Substitutions in an antibody Fv against a Methylophaga CZB domain protein

The target is a CZB domain-containing protein from Methylophaga, possibly shown here as a single domain. The binder is an antibody Fv, numbered sequentially along each chain.

Target sequence: MQKIILMASTASFLNTVKLDHAVWKNQIYAAIDTENYQFSVNDHTQCRLGEWYYRGAGASEYVALNNFKAIEKPHEQVHVSGKAAIQAAANGDKAETLNMLSAMEHASIQVVSAIDDLLDEYFNQLHRYSK

Starting Fv: VH: EVQLQESGPSLVKPSQTLSLTCSVTGDSVDDDNWSWIRKFPGNKLEYMGYIFFRGRTFYHPSLKSRISITRDTSKNQYYLQLNSVTTEDTATYYCASMARNVWGAGTTVTVSS VL: DIVLTQSPATLSVTPGDSVSLSCRASQSVSKYLHWYQQKSHESPRLLIKYISESLSGIPSRFSGSGSGTDFTLSINSVETEDFGMYFCQQRLSFPQTFGGGTKLEIK

The predicted pose of the binder on its target:
Amino acid sequence: MQKIILMASTASFLNTVKLDHAVWKNQIYAAIDTENYQFSVNDHTQCRLGEWYYRGAGASEYVALNNFKAIEKPHEQVHVSGKAAIQAAANGDKAETLNMLSAMEHASIQVVSAIDDLLDEYFNQLHRYSK
Amino acid sequence: EVQLQESGPSLVKPSQTLSLTCSVTGDSVDDDNWSWIRKFPGNKLEYMGYIFFRGRTFYHPSLKSRISITRDTSKNQYYLQLNSVTTEDTATYYCASMARNVWGAGTTVTVSS
Amino acid sequence: DIVLTQSPATLSVTPGDSVSLSCRASQSVSKYLHWYQQKSHESPRLLIKYISESLSGIPSRFSGSGSGTDFTLSINSVETEDFGMYFCQQRLSFPQTFGGGTKLEIK
């Protein structure tokens, strides 16, 4: 029972941070659409997923899981690509803007997939220990 | 099975740099977050910092100006450097993995003239 | 930093006694509260993770309980090998701080 409650709590948090990144991406699109090229966005270490990943329970409890490690690079790429899209738009480079937004969205799919895979891996390990 | 072993000097003079090595066996130093923790003579434990599996480091704020944690993949080791030590840095130093719940045996370092 | 306050600092008991060790956190640590045993000349050994989950090979006389900010390690019928230091640790956020410890000693 404690293991199921801990898993549900972890899943709820990680699903919530997926929503955080949808909001973050909308801020990128809004900055470009309104020509607010001075808009400052956080990097991947400053968001709620980043805090959990580098300084929170992710770092201390889950780093040995293979799918934990898979989160880092696509997560960084979301933030790097989104910022690069704003910069390209500020420079008037429409082709590069679209390229960076596409990279951001592809990386975002990879983050979601890595989070889902991590939850599946965590659940499977809990079932092995309950034997 | 993962095993950790600390090595380094047992005596360091004030103002010098304390340098310790943690030898990792049973896993790659690139596959976990690796920590340094110390225990002072009064049994107080301090979590000094760690190096992330891709090399990013995190340090206790009180040590940030003096501490460096690095690693060497070819030797499967990670390291602690603590600059400008004082007698207050006298402690038993442990390398550890929190996620694997594995600790080294510890090495006692005395800072004294 | 999240401060963990352990009490009492010292427990003097006779083998066979049952004891409870307290750990209080300065703010909620959720379920990320762990307990260690450290005997003389040994490194810390993890006994209990996530408040109440015993590690493999830990005697059943050890149990953990609590929530949020108040946590207890219970030892039912203390044995001679149980004497030593006990520490709580929070792993919710860096730095993953430890309590000041409770010394369990023979009366």

The site is mostly helical, taking in Q2 to T10 near the N terminus and the stretch from Y53 to E72, with H44 and T45 on a nearby loop. Antibody residues are labelled heavy-chain or light-chain, and unlabelled residues belong to the target. Every structure and outcome here is computed, with no binding measurement behind it. Each candidate is built on and compared with the template, the best design so far.

The first candidate carries light-chain K31Y in CDR-L1, where the lysine rests against L6. It ranks better and becomes the template. The tyrosine covers Q2, I5 and L6, and light-chain Y32 now reaches L6 too. A broad ring probably suits this largely nonpolar helix surface better than a flexible, charged side chain.

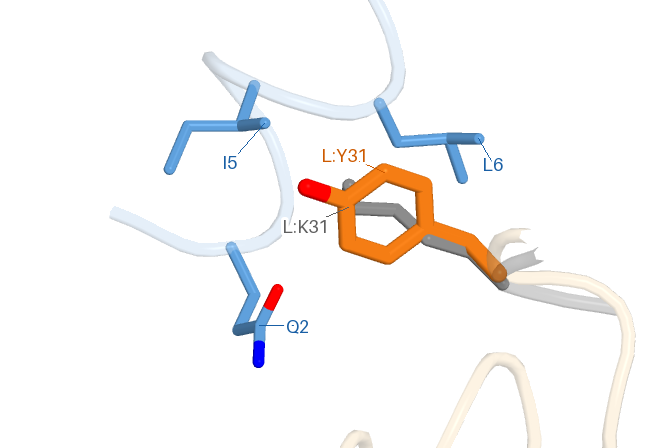
Light-chain K31Y beside Q2, I5 and L6, with the old side chain gray, the new one orange and target residues blue. Each close-up shows one of several predicted models, with close polar atoms joined by dashes; the text follows the consensus of the predictions, so the two can differ.

Next come light-chain Y32F and R91G. The tyrosine touches L6, A57 and E61 and hydrogen-bonds to Y62, while the arginine lies against S60 and forms a salt bridge with E61. Predicted affinity is much lower. Phenylalanine keeps the packing but loses the Y62 bond, and glycine retains only a backbone bond to S60. Removing both polar groups together may be too costly, though their separate effects are unresolved.

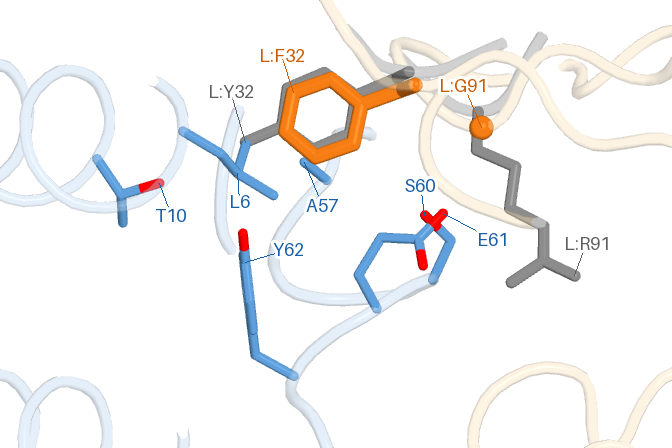
Light-chain Y32F and R91G with L6, A57, S60, E61 and Y62.

Heavy-chain N33M is paired with light-chain Q96D. The asparagine bonds to the backbone of A59 and touches V63; the glutamine bonds to the backbone of R55 and touches S60. The pair is expected to hurt. Methionine sits against A59 and V63, but the aspartate finds no lasting partner, and heavy-chain R54 loses its salt bridge with E72. New bonds elsewhere apparently fail to compensate.

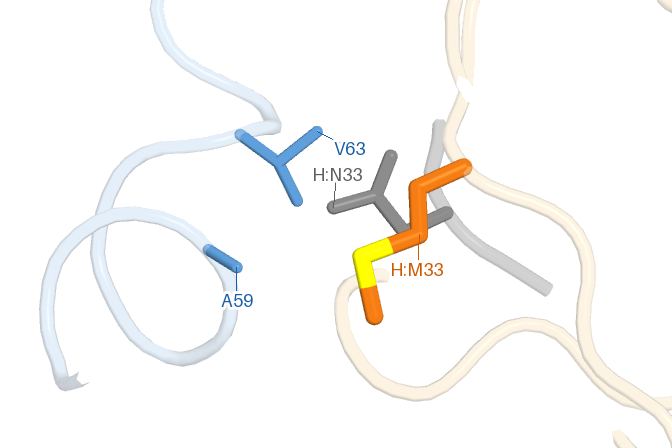
Heavy-chain N33M near A59 and V63.

In CDR-L3, light-chain R91W and L92N replace the arginine bridging to E61 and a leucine whose backbone bonds to A57. This candidate ranks worse. Tryptophan touches only S60, asparagine hardly reaches the target, and light-chain Y32 loses its hold on E61 and Y62. The bulky indole may displace the loop and its neighbours.

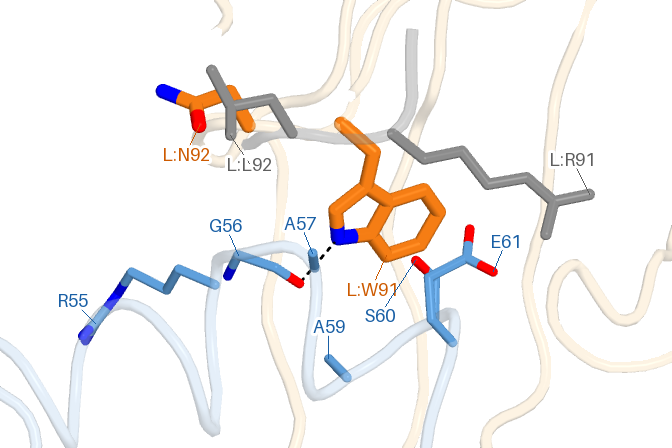
Light-chain R91W and L92N with R55, A57, S60 and E61.

Heavy-chain F58R and light-chain Y50N change two aromatics, the first lying on Y54 and R55, the second touching L6 and hydrogen-bonding to E61. The modelled interaction gets much weaker. The new arginine leaves Y54 and puts positive charge beside R55, while the asparagine keeps L6 but loses E61. Repulsion and the missing bond could both contribute.

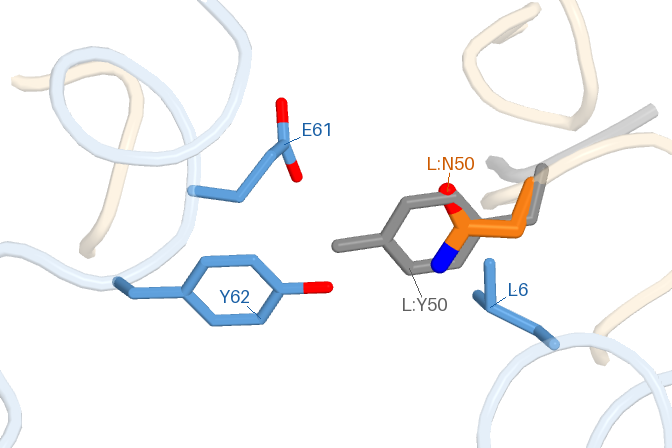
Light-chain Y50N near L6, E61 and Y62.

The next candidate combines heavy-chain N33I and R54S with light-chain Y50H. In the template, these positions bond to the A59 backbone, form a salt bridge with E72 and bond to E61, respectively. Predicted affinity is higher, and all three are carried forward. Isoleucine lies against A59 and V63, serine hydrogen-bonds to E72, and histidine keeps L6 and E61 while adding a backbone bond to Q2. Heavy-chain R56 picks up salt bridges with E72 and E76. Nonpolar packing with both glutamates still partnered may explain the gain, but no single substitution can be credited.

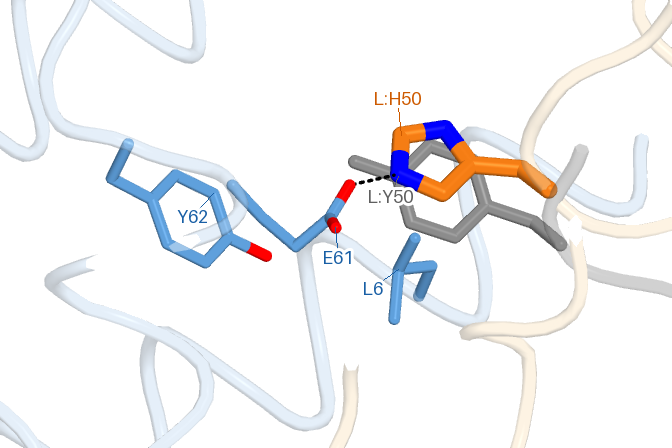
Light-chain Y50H near L6, E61 and Y62.

Light-chain L92I and F94R alter residues whose backbones bond to A57 and R55, respectively; the phenylalanine also rests on R55. Together they are expected to hurt considerably. Isoleucine loses the A57 bond. The arginine keeps the old contacts but again brings a positive charge close to R55, making repulsion a plausible cause.

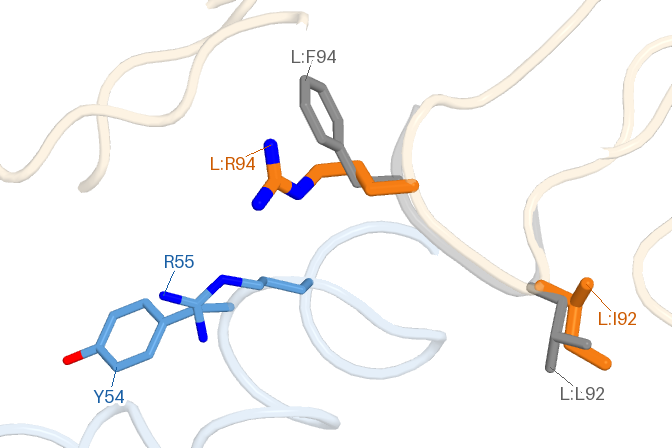
Light-chain F94R and L92I with Y54 and R55.

Heavy-chain T57P changes a CDR-H2 residue with no persistent target contact. The ranking is essentially unchanged, so the template stays. Proline makes no contact either, which probably explains the tolerance. Light-chain Y32 and H50 lose their bonds to Y62 and Q2 without evident cost.

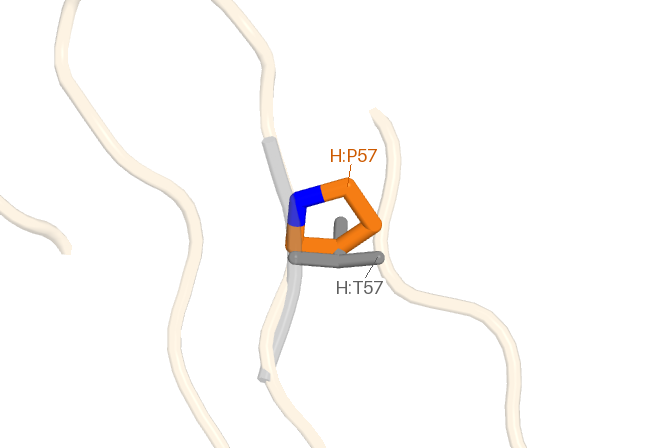
Heavy-chain T57P, with no target residue close enough to draw.

Heavy-chain F53H, R56T and A99I follow. The phenylalanine touches F68 and K69; the arginine lies on Y54 and bonds to H44, E72 and E76; the alanine meets V63 and A64. This candidate ranks far worse. Histidine loses F68 and threonine only grazes E72. Isoleucine keeps the alanine's partners, but heavy-chain M98 comes off V63. Reduced packing on F68, Y54 and V63 is a possible reason.

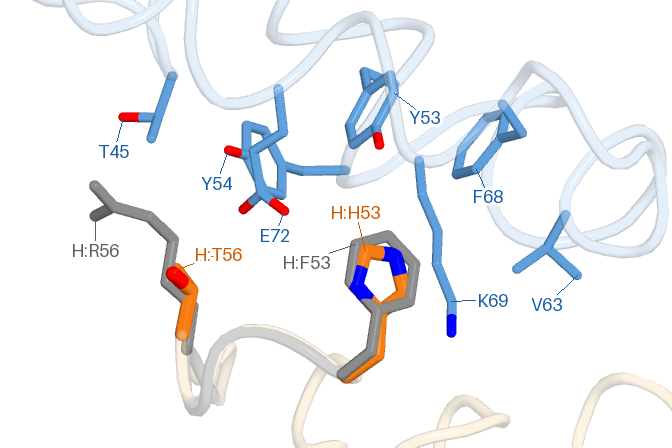
Heavy-chain F53H and R56T with Y53, Y54, F68, K69 and E72.

Heavy-chain R56Y joins light-chain R91N and S93D, replacing the arginine at E72 and E76, the arginine at S60 and E61, and a serine that skims R55 and G56. Predicted affinity holds about steady, and the substitutions are not kept. Tyrosine touches H44 and bonds to E76, asparagine bonds to S60 and E61, and aspartate stays marginal. Neutral hydrogen bonds seem able to stand in for the salt bridges, even as light-chain H34 and L92 lose their bonds to E61 and A57.

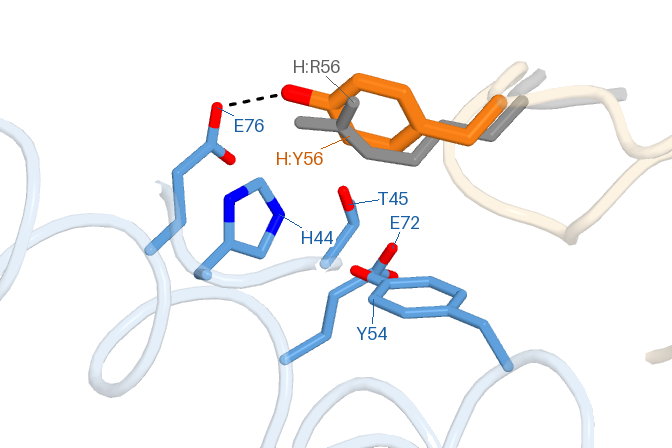
Heavy-chain R56Y near H44, Y54, E72 and E76.

Light-chain Y31F and S93M change the tyrosine on Q2, I5 and L6 and the same marginal serine. The modelled interaction stays much the same, as does the template. Phenylalanine loses Q2 but still covers I5 and L6, and methionine scarcely meets the target. The ring at light-chain position 31 therefore seems to matter more than its hydroxyl.

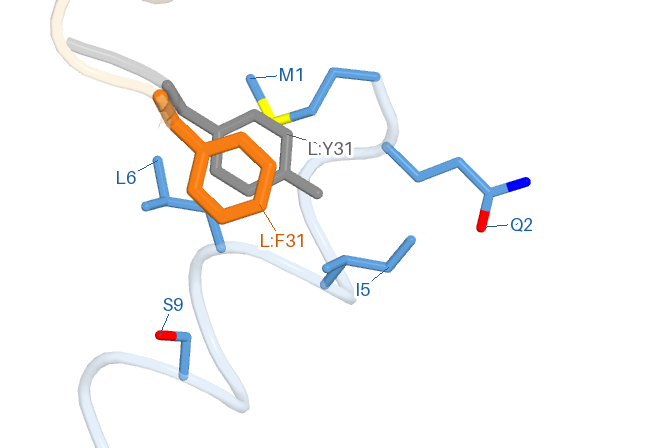
Light-chain Y31F beside Q2, I5 and L6.

Light-chain H34S replaces a histidine that hydrogen-bonds to E61. It ranks about level with the template and is set aside. Serine makes no stable contact, but E61 may be adequately served by light-chain H50 and R91.

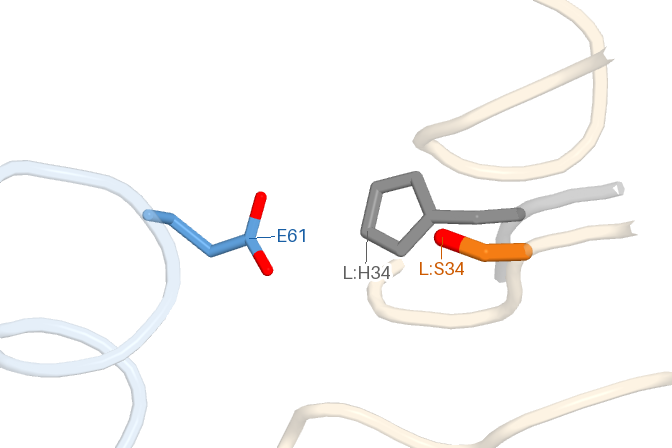
Light-chain H34S near E61.

Heavy-chain Y50H and F58L alter the tyrosine bonded to the Y54 backbone and the phenylalanine on Y54 and R55. Predicted affinity is lower. Leucine keeps both partners, whereas the shorter histidine loses the bond and only brushes Y54. The tyrosine's reach may be important, although replacing the flat ring with leucine could also cost something.

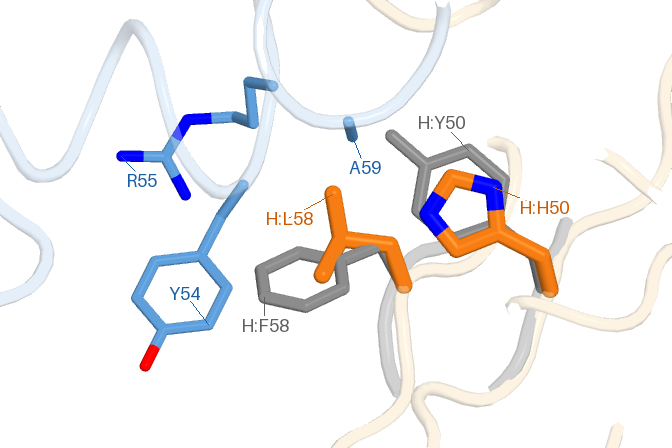
Heavy-chain F58L and Y50H with Y54, R55 and A59.

Heavy-chain R56L and light-chain R91G remove two arginines, one engaging H44, Y54, E72 and E76, the other S60 and E61. The modelled interaction gets stronger, and this becomes the template. Leucine keeps only Y54, and glycine only the backbone bond to S60. Around them, heavy-chain S54 adds a backbone bond to E72, light-chain Y32 settles against Y62 and light-chain Q96 against S60. Smaller side chains may let their neighbours fit more closely, outweighing the salt bridges. The same glycine appeared earlier with light-chain Y32F, which casts suspicion on that substitution, although the template has since changed.

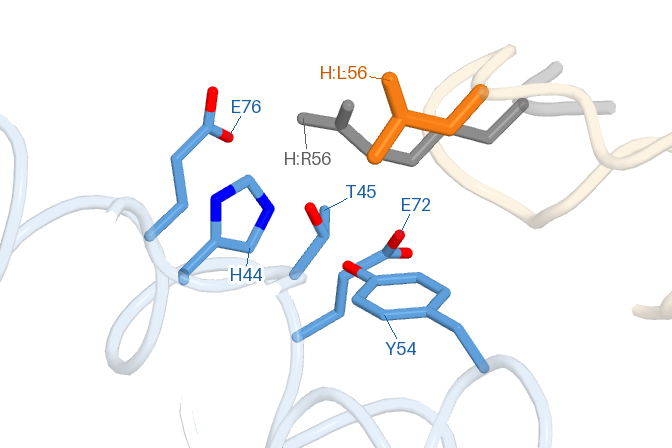
Heavy-chain R56L near H44, Y54, E72 and E76.

Heavy-chain A99P and light-chain Y31H replace the alanine on V63 and A64 and the tyrosine on Q2 and L6. The candidate ranks much worse. Histidine touches Q2, I5 and L6, but proline loses A64, and heavy-chain M98 leaves S60 and V63. Proline may distort CDR-H3, and the more polar histidine may also suit its patch less well.

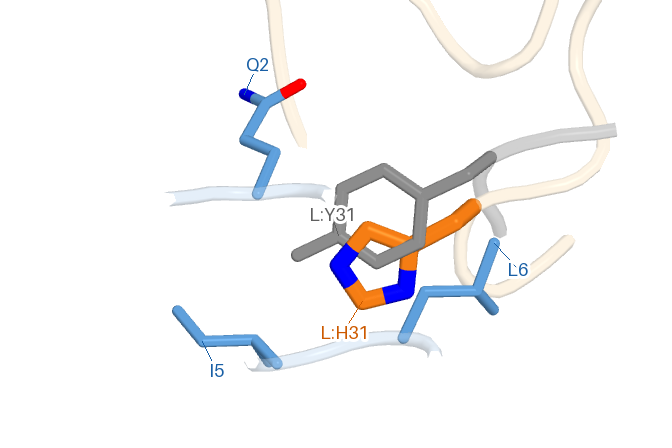
Light-chain Y31H beside Q2, I5 and L6.

Heavy-chain D30N changes an aspartate whose backbone bonds to K69. It is expected neither to help nor to hurt, and is not adopted. Asparagine keeps the bond, presumably because it does not involve the side chain.

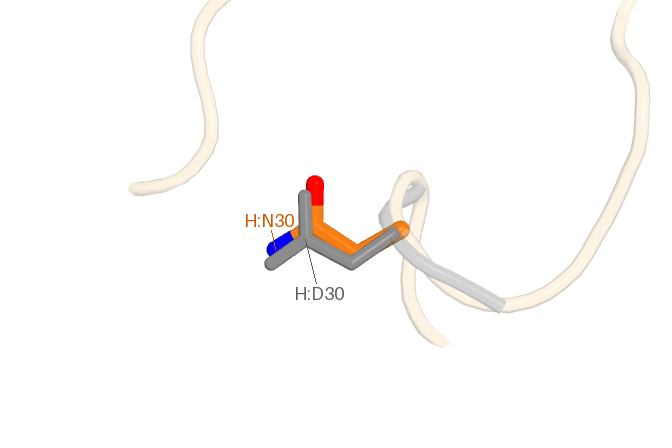
Heavy-chain D30N, with no target residue near enough to show.

The best design overall carries heavy-chain N33I, R54S and R56L with light-chain K31Y, Y50H and R91G. It ranks far better than the start, and its interface is predicted with confidence.

Final Fv: VH: EVQLQESGPSLVKPSQTLSLTCSVTGDSVDDDIWSWIRKFPGNKLEYMGYIFFSGLTFYHPSLKSRISITRDTSKNQYYLQLNSVTTEDTATYYCASMARNVWGAGTTVTVSS VL: DIVLTQSPATLSVTPGDSVSLSCRASQSVSYYLHWYQQKSHESPRLLIKHISESLSGIPSRFSGSGSGTDFTLSINSVETEDFGMYFCQQGLSFPQTFGGGTKLEIK

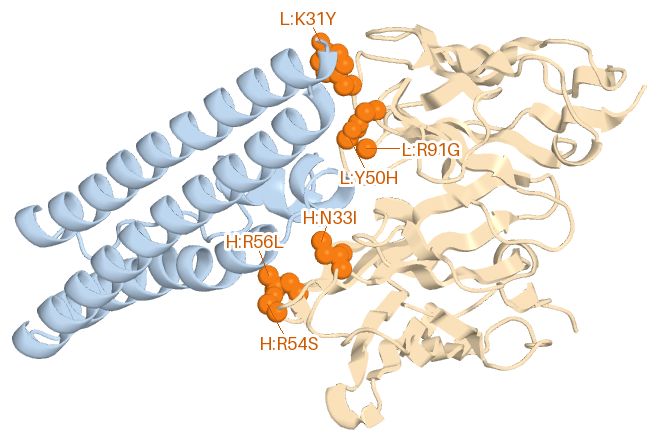
The final complex, with the target pale blue, the binder pale orange and side chains that differ from the start as orange spheres.

For this target, the predictions favor tyrosine or phenylalanine at light-chain position 31 over the I5 and L6 patch, the one gain traced to a single substitution. They favor keeping heavy-chain Y50, F52, F53 and F58 along Y53, Y54, R55 and F68, with nonpolar heavy-chain I33, M98 and A99 around V63. E61 and E72 appear content with neutral hydrogen-bonding partners such as light-chain H50 and heavy-chain S54. The best design also keeps light-chain Y32 and the backbone bonds from light-chain G91, L92 and F94 to S60, A57 and R55, with leucine at heavy-chain position 56 on Y54.

The predictions argue against positive charge beside R55, tryptophan at light-chain position 91, aspartate at light-chain position 96, and isoleucine or proline at heavy-chain position 99, though each warning comes from combined substitutions. Overall, they favor close packing and well-placed hydrogen bonds over retaining every salt bridge.